# Nanobody mutations against a CheW-like domain-containing protein

The target is a CheW-like domain-containing protein from Nitrospirota.

Target sequence: MSLRGRQNSTTRPLQTASFLVVRVGLSYLALPATGVRGVLTSEEAGHEQTVTEAGSVYRQVDLARQLSIVADLSGPEMRTVLYSTGRSQGAMAVEQVVGLIDVEPNECLPLPAQFRGDERNWFGGMMLYQDQLVLILNPSWALGELSSAEAAPRGQVEQSMRATPVTLGESC

Starting nanobody, numbered sequentially: EVQLVESGGGLVQPGRSLTLSCAASGFTISNYVMGWYRQAPGKQRELVAAILFGVTTYADSVKGRFTISRDNAKNSIYLQMNSLRPEDTALYYCAAKDLLRNVLYWGQGTQVTVSS

Structure prediction before any mutation:
Amino acid sequence: MSLRGRQNSTTRPLQTASFLVVRVGLSYLALPATGVRGVLTSEEAGHEQTVTEAGSVYRQVDLARQLSIVADLSGPEMRTVLYSTGRSQGAMAVEQVVGLIDVEPNECLPLPAQFRGDERNWFGGMMLYQDQLVLILNPSWALGELSSAEAAPRGQVEQSMRATPVTLGESC
Amino acid sequence: EVQLVESGGGLVQPGRSLTLSCAASGFTISNYVMGWYRQAPGKQRELVAAILFGVTTYADSVKGRFTISRDNAKNSIYLQMNSLRPEDTALYYCAAKDLLRNVLYWGQGTQVTVSS
Repeated sequence: MSLRGRQNSTTRPLQTASFLVVRVGLSYLALPATGVRGVLTSEEAGHEQTVTEAGSVYRQVDLARQLSIVADLSGPEMRTVLYSTGRSQGAMAVEQVVGLIDVEPNECLPLPAQFRGDERNWFGGMMLYQDQLVLILNPSWALGELSSAEAAPRGQVEQSMRATPVTLGESC
Repeated sequence: EVQLVESGGGLVQPGRSLTLSCAASGFTISNYVMGWYRQAPGKQRELVAAILFGVTTYADSVKGRFTISRDNAKNSIYLQMNSLRPEDTALYYCAAKDLLRNVLYWGQGTQVTVSS
């Protein structure tokens, strides 16, 4: 039997998900890597309400304000992450891009019960990375695709993270 | 058709350096997580380094010694391997992660042997 459509360099895939880990204020967030379209310095991104890259237009998204997190976006580690869900796209300023990681399914945890109501629209899960609790950002919420795109109540993200045990279970 | 072709492997003495290259065709590397993996005899394939839009990650065993880089104009990635050790001996593979399909595309590999 002939196998049509095989690529020259294809093998069986690994079962991991890739994330871009960023920091906003004291909070670590993970963006699914599949939607990342660029990582720009402030000089490359400019100061306009939109960022144009490779022929695509990305509107500025004030992620810190949307999460109600105090952030300092004036530092040299600041980056603008260009992101697309396929339905919408935006440019999200973060204080730092911490790293690019692959996560096995047992390292990705569901949100625990203290994350209630609208918080479950903001985050799709969590993980530990370098002993930090990292919340997996829902890009559809961050880009305003959900009907409840209102900003998080002040301090709620930090309070919910403090209530989460630093030592988590071993699997999702 | 996706194709990844590695080159630059060889036999070197401990403490020396090598540069591996991987030329990609059939896709544009800029939107992919590109990486280097290695496999020593009798061991599982492990991640060495990965890059996406200038963001890099490294295995702990190679941090400070290896550097991944990308050249979008040549549709290629590189691995600069400094201060090589015998435990770096392995078959090194270029990989491209297709995140929509959750599939890694692999090259055929290039052998690196570090031996006195």

All structures here are computed models, and every binding outcome is a prediction drawn from them, not a measurement.

## Candidate 1

Q: Binder Gly54, in CDR2, has no consistent contact with the target. Evaluate p.Gly54Ser: is the predicted binder better, worse or equivalent?

A: Better, and it becomes the parent. Ser54 forms a hydrogen bond to the backbone of target Val39, while binder Leu99 loses its packing against target Ser18. The small hydroxyl side chain probably helps by anchoring CDR2 to the target strand.

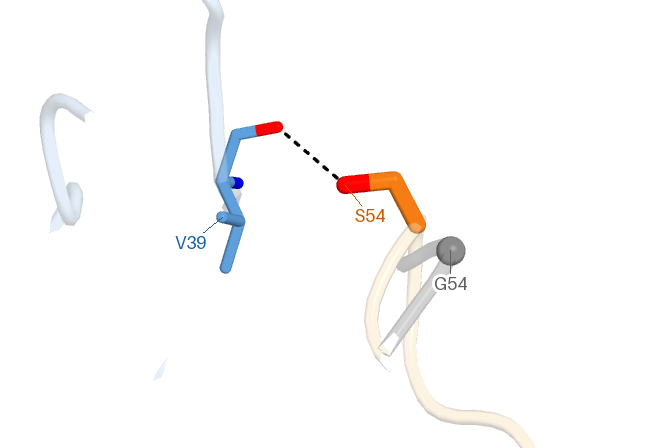
The p.Gly54Ser site beside target Val39, with old side chains in gray, new ones in orange and target residues in blue throughout the close-ups. The close-ups each come from a single predicted structure, whose polar contacts are dashed; the text counts only contacts that most of the models share.

## Candidate 2

Q: Binder Phe53, in CDR2, lies against target Val36, Arg37 and Gly38. With p.Phe53Leu, would the binder be expected to hold the target more firmly?

A: No, far less firmly in the prediction, so Phe53 stays. The variant cannot be placed reliably on the target. Leucine is also hydrophobic, but a flat ring probably covers this stretch better, especially where glycine leaves the target backbone exposed.

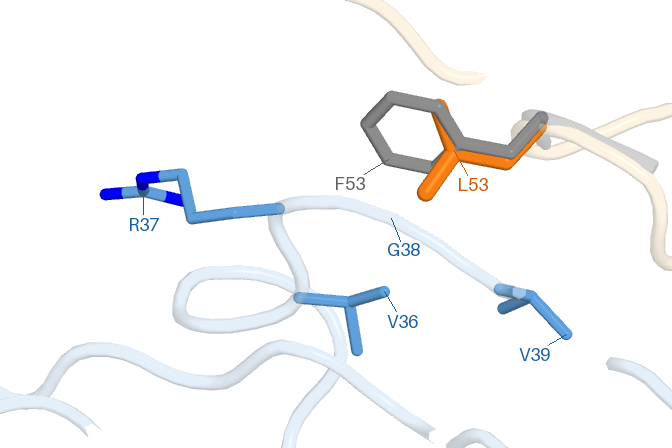
The p.Phe53Leu variant laid onto the parent's pose, with target Val36, Arg37, Gly38 and Val39.

## Candidate 3

Q: Binder Val55, in CDR2, nestles among target Leu20, Val39, Val97 and Gly99. Would the p.Val55Ile variant be predicted to bind better or worse than the parent?

A: Far worse, and the parent is kept. No dependable binding arrangement emerges. Isoleucine keeps valine's branching and adds just one carbon, which suggests that this hydrophobic patch has little spare room.

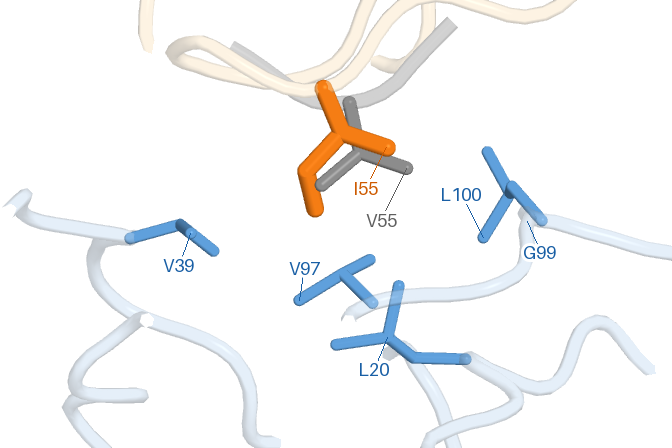
The p.Val55Ile mutation among target Leu20, Val39, Val97, Gly99 and Leu100.

## Candidate 4

Q: Binder Leu104, in CDR3, rests on target Leu14 and shares a backbone hydrogen bond with target Arg12. Does p.Leu104Asp disrupt the modelled association?

A: Yes, severely, so Leu104 is retained. The model leaves the binder's position uncertain. Aspartate could in principle make the same backbone bond, so the likelier problem is that a charged group replaces a nonpolar partner for target Leu14.

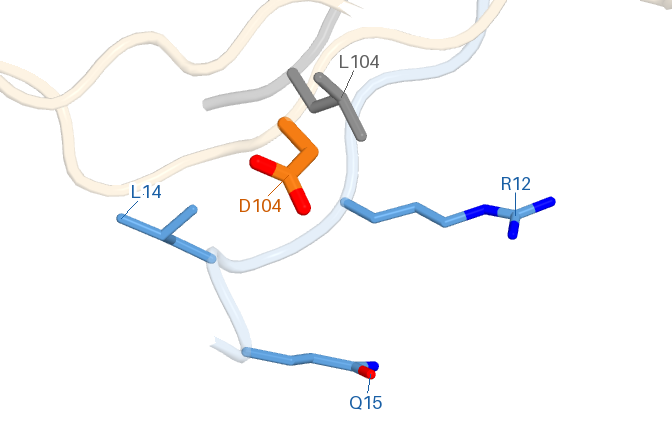
The p.Leu104Asp mutation with target Arg12, Leu14 and Gln15.

## Candidate 5

Q: Binder Leu100, in CDR3, makes no lasting contact with the target. Could p.Leu100Arg weaken the predicted interaction?

A: Unlikely; it is predicted to strengthen it, and this candidate becomes the parent. Binder Leu99 regains its contact with target Ser18. Arg100 itself sits near target Arg37, where like charges should repel, so its own contacts do not explain the gain. A polar residue may simply suit this position better than leucine.

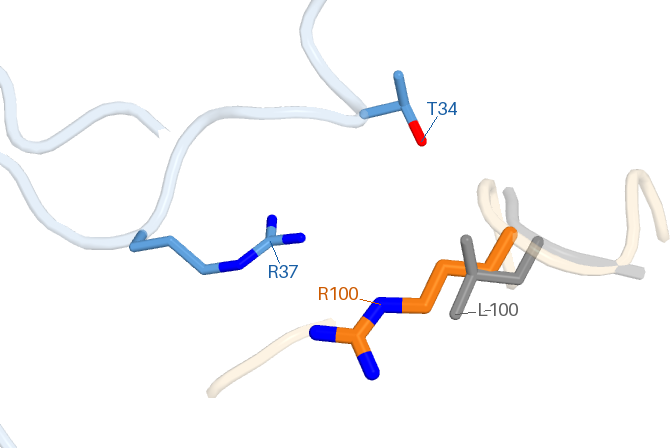
The binder's p.Leu100Arg mutation near target Thr34 and Arg37.

## Candidate 6

Q: Binder Tyr105, in CDR3, leans on target Thr11. Evaluate p.Tyr105Ser: does it give a better, worse or equivalent binder in the model?

A: A much worse one, so Tyr105 stays. The complex is too uncertain for new contacts to be read. Serine retains a hydroxyl but probably offers too little surface to replace the ring against target Thr11.

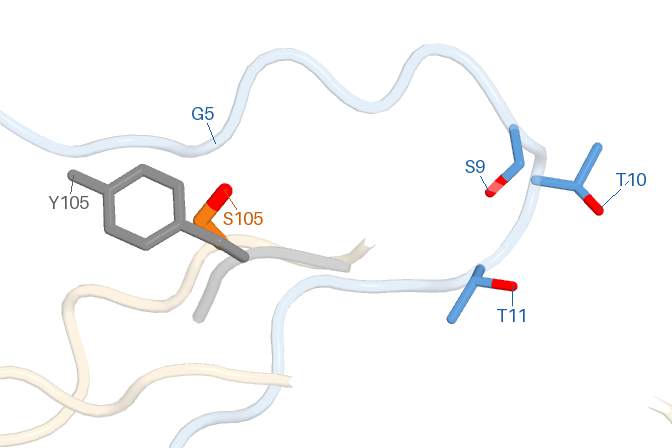
The p.Tyr105Ser mutation with target Gly5, Ser9, Thr10 and Thr11.

## Candidate 7

Q: Binder Val55 contacts target Leu20, Val39, Val97 and Gly99. If CDR2 carried p.Val55Leu, would its predicted hold on the target be firmer?

A: No, the predicted hold is far weaker, and the parent stands. As with isoleucine, no trustworthy placement is found. Moving the branch point farther from the backbone does not rescue the larger side chain, consistent with a site that favors valine's compact shape.

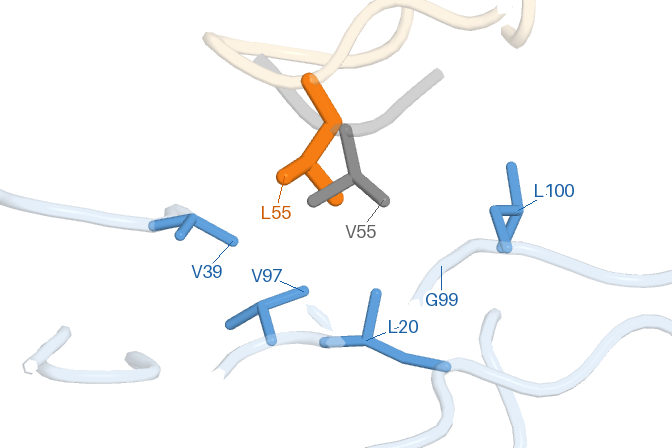
The p.Val55Leu mutation among target Leu20, Val39, Val97, Gly99 and Leu100.

## Candidate 8

Q: Binder Lys97, in CDR3, forms a salt bridge with target Asp102 and lies against target Leu14. Would p.Lys97Gly be expected to bind better or worse than the parent?

A: Much worse, so Lys97 remains. The model gives no reliable complex. Glycine removes both the positive charge and the hydrocarbon stem, and it may loosen the loop as well. Any of these changes could contribute.

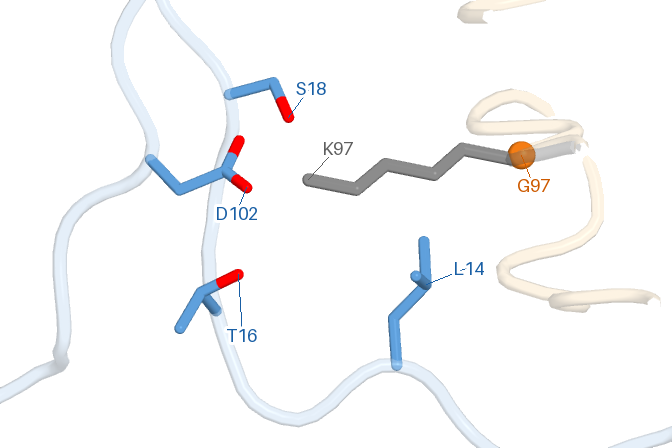
The p.Lys97Gly variant laid onto the parent's pose, with target Leu14, Thr16, Ser18 and Asp102.

## Candidate 9

Q: Binder Thr57, in CDR2, packs against target Leu100 and hydrogen-bonds to its backbone. Does p.Thr57Tyr disrupt the predicted association?

A: Yes, the computed association is weaker, and Thr57 is kept. Tyr57 only grazes target Leu100, and the hydrogen bond is gone. Elsewhere, binder Asn102 gains a hydrogen bond to the backbone of target Leu14 and binder Val103 meets target Arg12, while binder Leu99 leaves target Ser18. Tyrosine's hydroxyl probably sits too far out to do threonine's job, and the new contacts appear not to compensate.

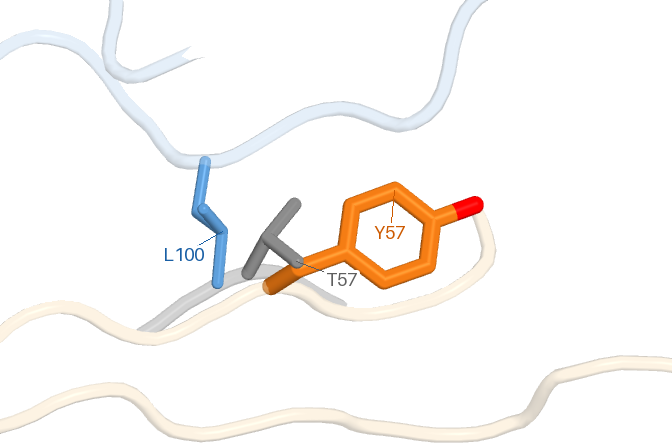
The p.Thr57Tyr mutation beside target Leu100.

## Candidate 10

Q: Binder Thr57 touches target Leu100 and bonds to its backbone, while binder Lys97 engages target Leu14 and Asp102. Could p.Thr57Leu/p.Lys97Ile weaken the interaction?

A: Yes, it is predicted to weaken it greatly, and neither mutation is kept. The variant has no well-defined position on the target. These hydrophobic side chains can supply neither the hydrogen bond nor the salt bridge, a plausible cause, although the pair does not show how much each mutation costs.

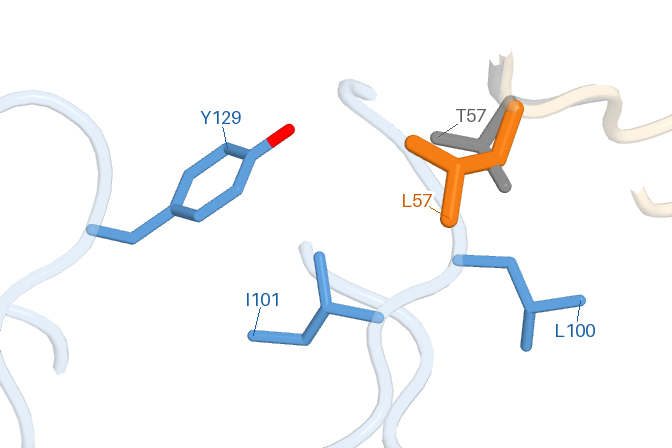
The p.Thr57Leu mutation, with the variant laid onto the parent's pose, near target Leu100, Ile101 and Tyr129.

## Candidate 11

Q: Binder Val55 sits among target Leu20, Val39, Val97 and Gly99, and binder Tyr105 rests on target Thr11. Evaluate p.Val55Leu/p.Tyr105Thr: is predicted binding better, worse or equivalent?

A: Worse, so the parent is unchanged. Leu55 still reaches target Leu20, Val39 and Val97 but not Gly99, and binder Leu52 loses target Val36. Thr105 both packs against and hydrogen-bonds to target Thr11. Binder Val103 gains contact with target Arg12, and binder Gln108 bonds to the backbone of target Asn8.

Leucine again seems to fit CDR2's site poorly. The setback is smaller than with p.Val55Leu alone, so Thr105 may partly compensate, but it is not tested by itself.

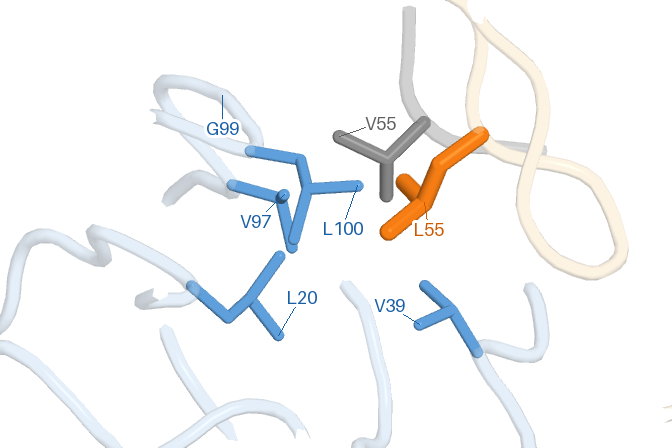
The p.Val55Leu mutation of this pair, with target Leu20, Val39, Val97, Gly99 and Leu100.

## Candidate 12

Q: Binder Val33, in CDR1, contacts target Leu100, and binder Arg100, in CDR3, lies near target Arg37. With p.Val33Ile/p.Arg100Gln, would the binder be expected to hold on more firmly?

A: Yes, far more firmly by prediction, and both mutations pass into the parent. Ile33 lightly brushes target Ser18 and Ala33, as Gln100 does target Thr34 and Arg37. Binder Val55 now also reaches target Leu100, while binder Leu99 loses target Ser18. Glutamine may relieve charge repulsion while staying polar, and isoleucine may adjust the neighboring packing, but neither can be credited separately.

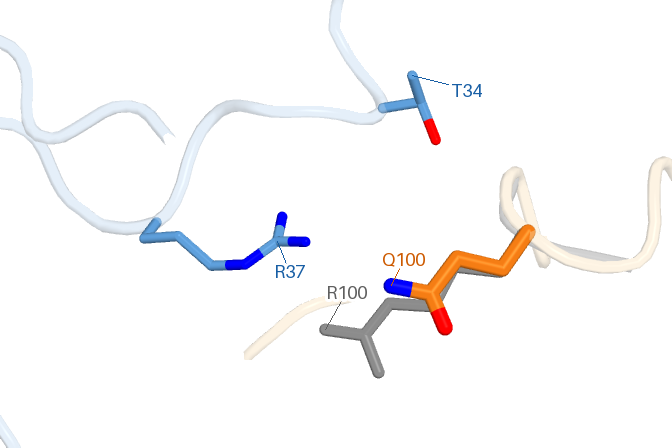
The binder's p.Arg100Gln mutation near target Thr34 and Arg37.

## Candidate 13

Q: Binder Val55 now touches target Leu20, Val39, Val97, Gly99 and Leu100. Would the p.Val55Asn variant bind better or worse than the parent in the model?

A: Far worse, so Val55 stays. No convincing bound arrangement is obtained. Asparagine is close to valine in size, but its amide is probably costly to bury among nonpolar residues. Together with isoleucine and leucine, it suggests that both shape and hydrophobicity matter here.

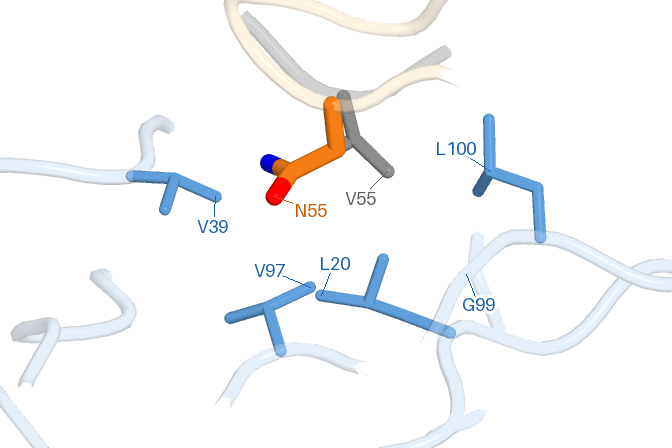
The p.Val55Asn mutation among target Leu20, Val39, Val97, Gly99 and Leu100.

## Candidate 14

Q: Binder Tyr105 lies against Thr11 on a target strand. Does p.Tyr105Trp disrupt the computed association?

A: Yes, predicted binding falls, and Tyr105 is retained. Trp105 still rests on target Thr11, so the contacts do not account for the decline. Its larger ring system may fit less comfortably, and aromatic character alone appears insufficient.

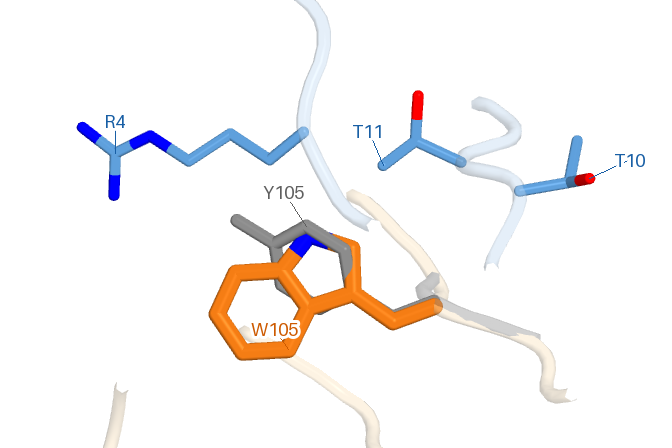
The p.Tyr105Trp mutation with target Arg4, Thr10 and Thr11.

## Candidate 15

Q: Binder Asp98, in CDR3, makes only glancing contact with target Leu14. Could p.Asp98Thr weaken the interaction?

A: Yes, a large weakening is predicted, so Asp98 stays. Thr98 has no consistent target contact, and the binder shifts position. Binder Lys97 loses its packing against target Leu14, binder Leu99 leaves target Ala33, and the backbone hydrogen bond between binder Asn102 and target Leu14 disappears. Aspartate may therefore support the loop shape that presents its neighbors to the target.

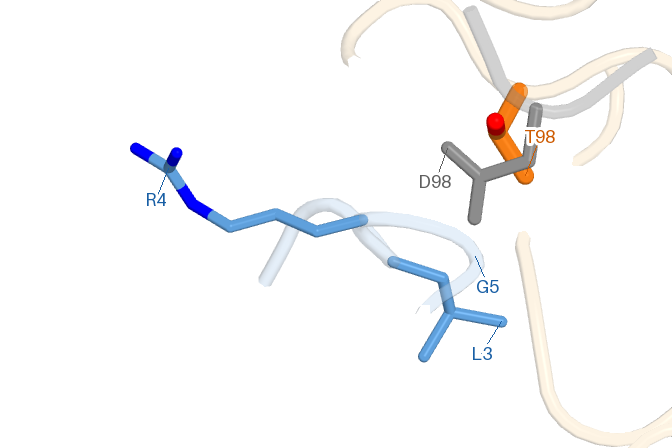
The p.Asp98Thr mutation with target Leu3, Arg4 and Gly5.

## What this target wants from a binder

The best design is candidate 12, which carries p.Val33Ile/p.Gly54Ser/p.Leu100Gln relative to the starting nanobody. It is predicted to bind far better than the start, and its interface is modelled with confidence.

Its sequence: EVQLVESGGGLVQPGRSLTLSCAASGFTISNYIMGWYRQAPGKQRELVAAILFSVTTYADSVKGRFTISRDNAKNSIYLQMNSLRPEDTALYYCAAKDLQRNVLYWGQGTQVTVSS

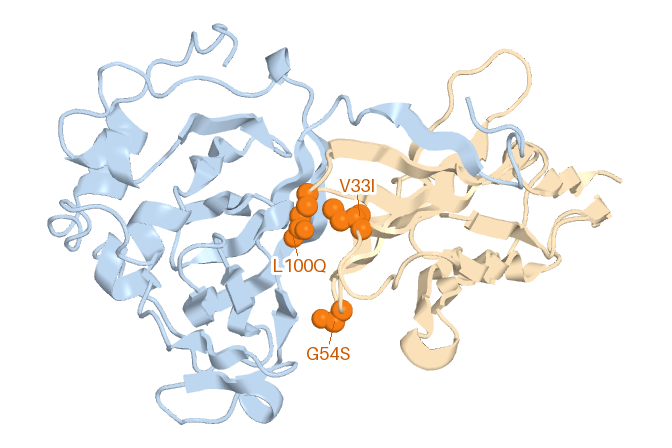
The whole final complex, with the target in pale blue, the binder in pale orange and side chains that differ from the start as orange spheres.

In the binder's CDR2, the predictions favor closely fitted hydrophobic residues alongside short hydroxyl side chains. Leu52 meets target Val36 and Leu100, the Phe53 ring covers target Val36 to Gly38, and compact Val55 fits the patch around target Leu20, Val39 and Val97. Binder Ser54 and Thr57 bond to the target backbone at Val39 and Leu100, respectively.

In CDR3, they favor a positive Lys97 facing target Asp102 and Ser18, a nonpolar Leu104 on target Leu14, and Tyr105 on target Thr11. Binder Asp98 is worth keeping despite its minimal contact. Binder Leu99 rests on target Ala33 and Thr34, and the backbones of binder Asn102, Leu104 and framework Trp106 pair with those of target Leu14, Arg12 and Thr10. A neutral, polar Gln100 is favored in combination with Ile33 in CDR1.

On the binder, the predictions argue against a larger or polar residue at 55, leucine in place of the ring at 53, a negative charge at 104, and serine or tryptophan at 105. They also disfavor giving up the short hydroxyl side chain at 57, the lysine at 97 or the aspartate at 98.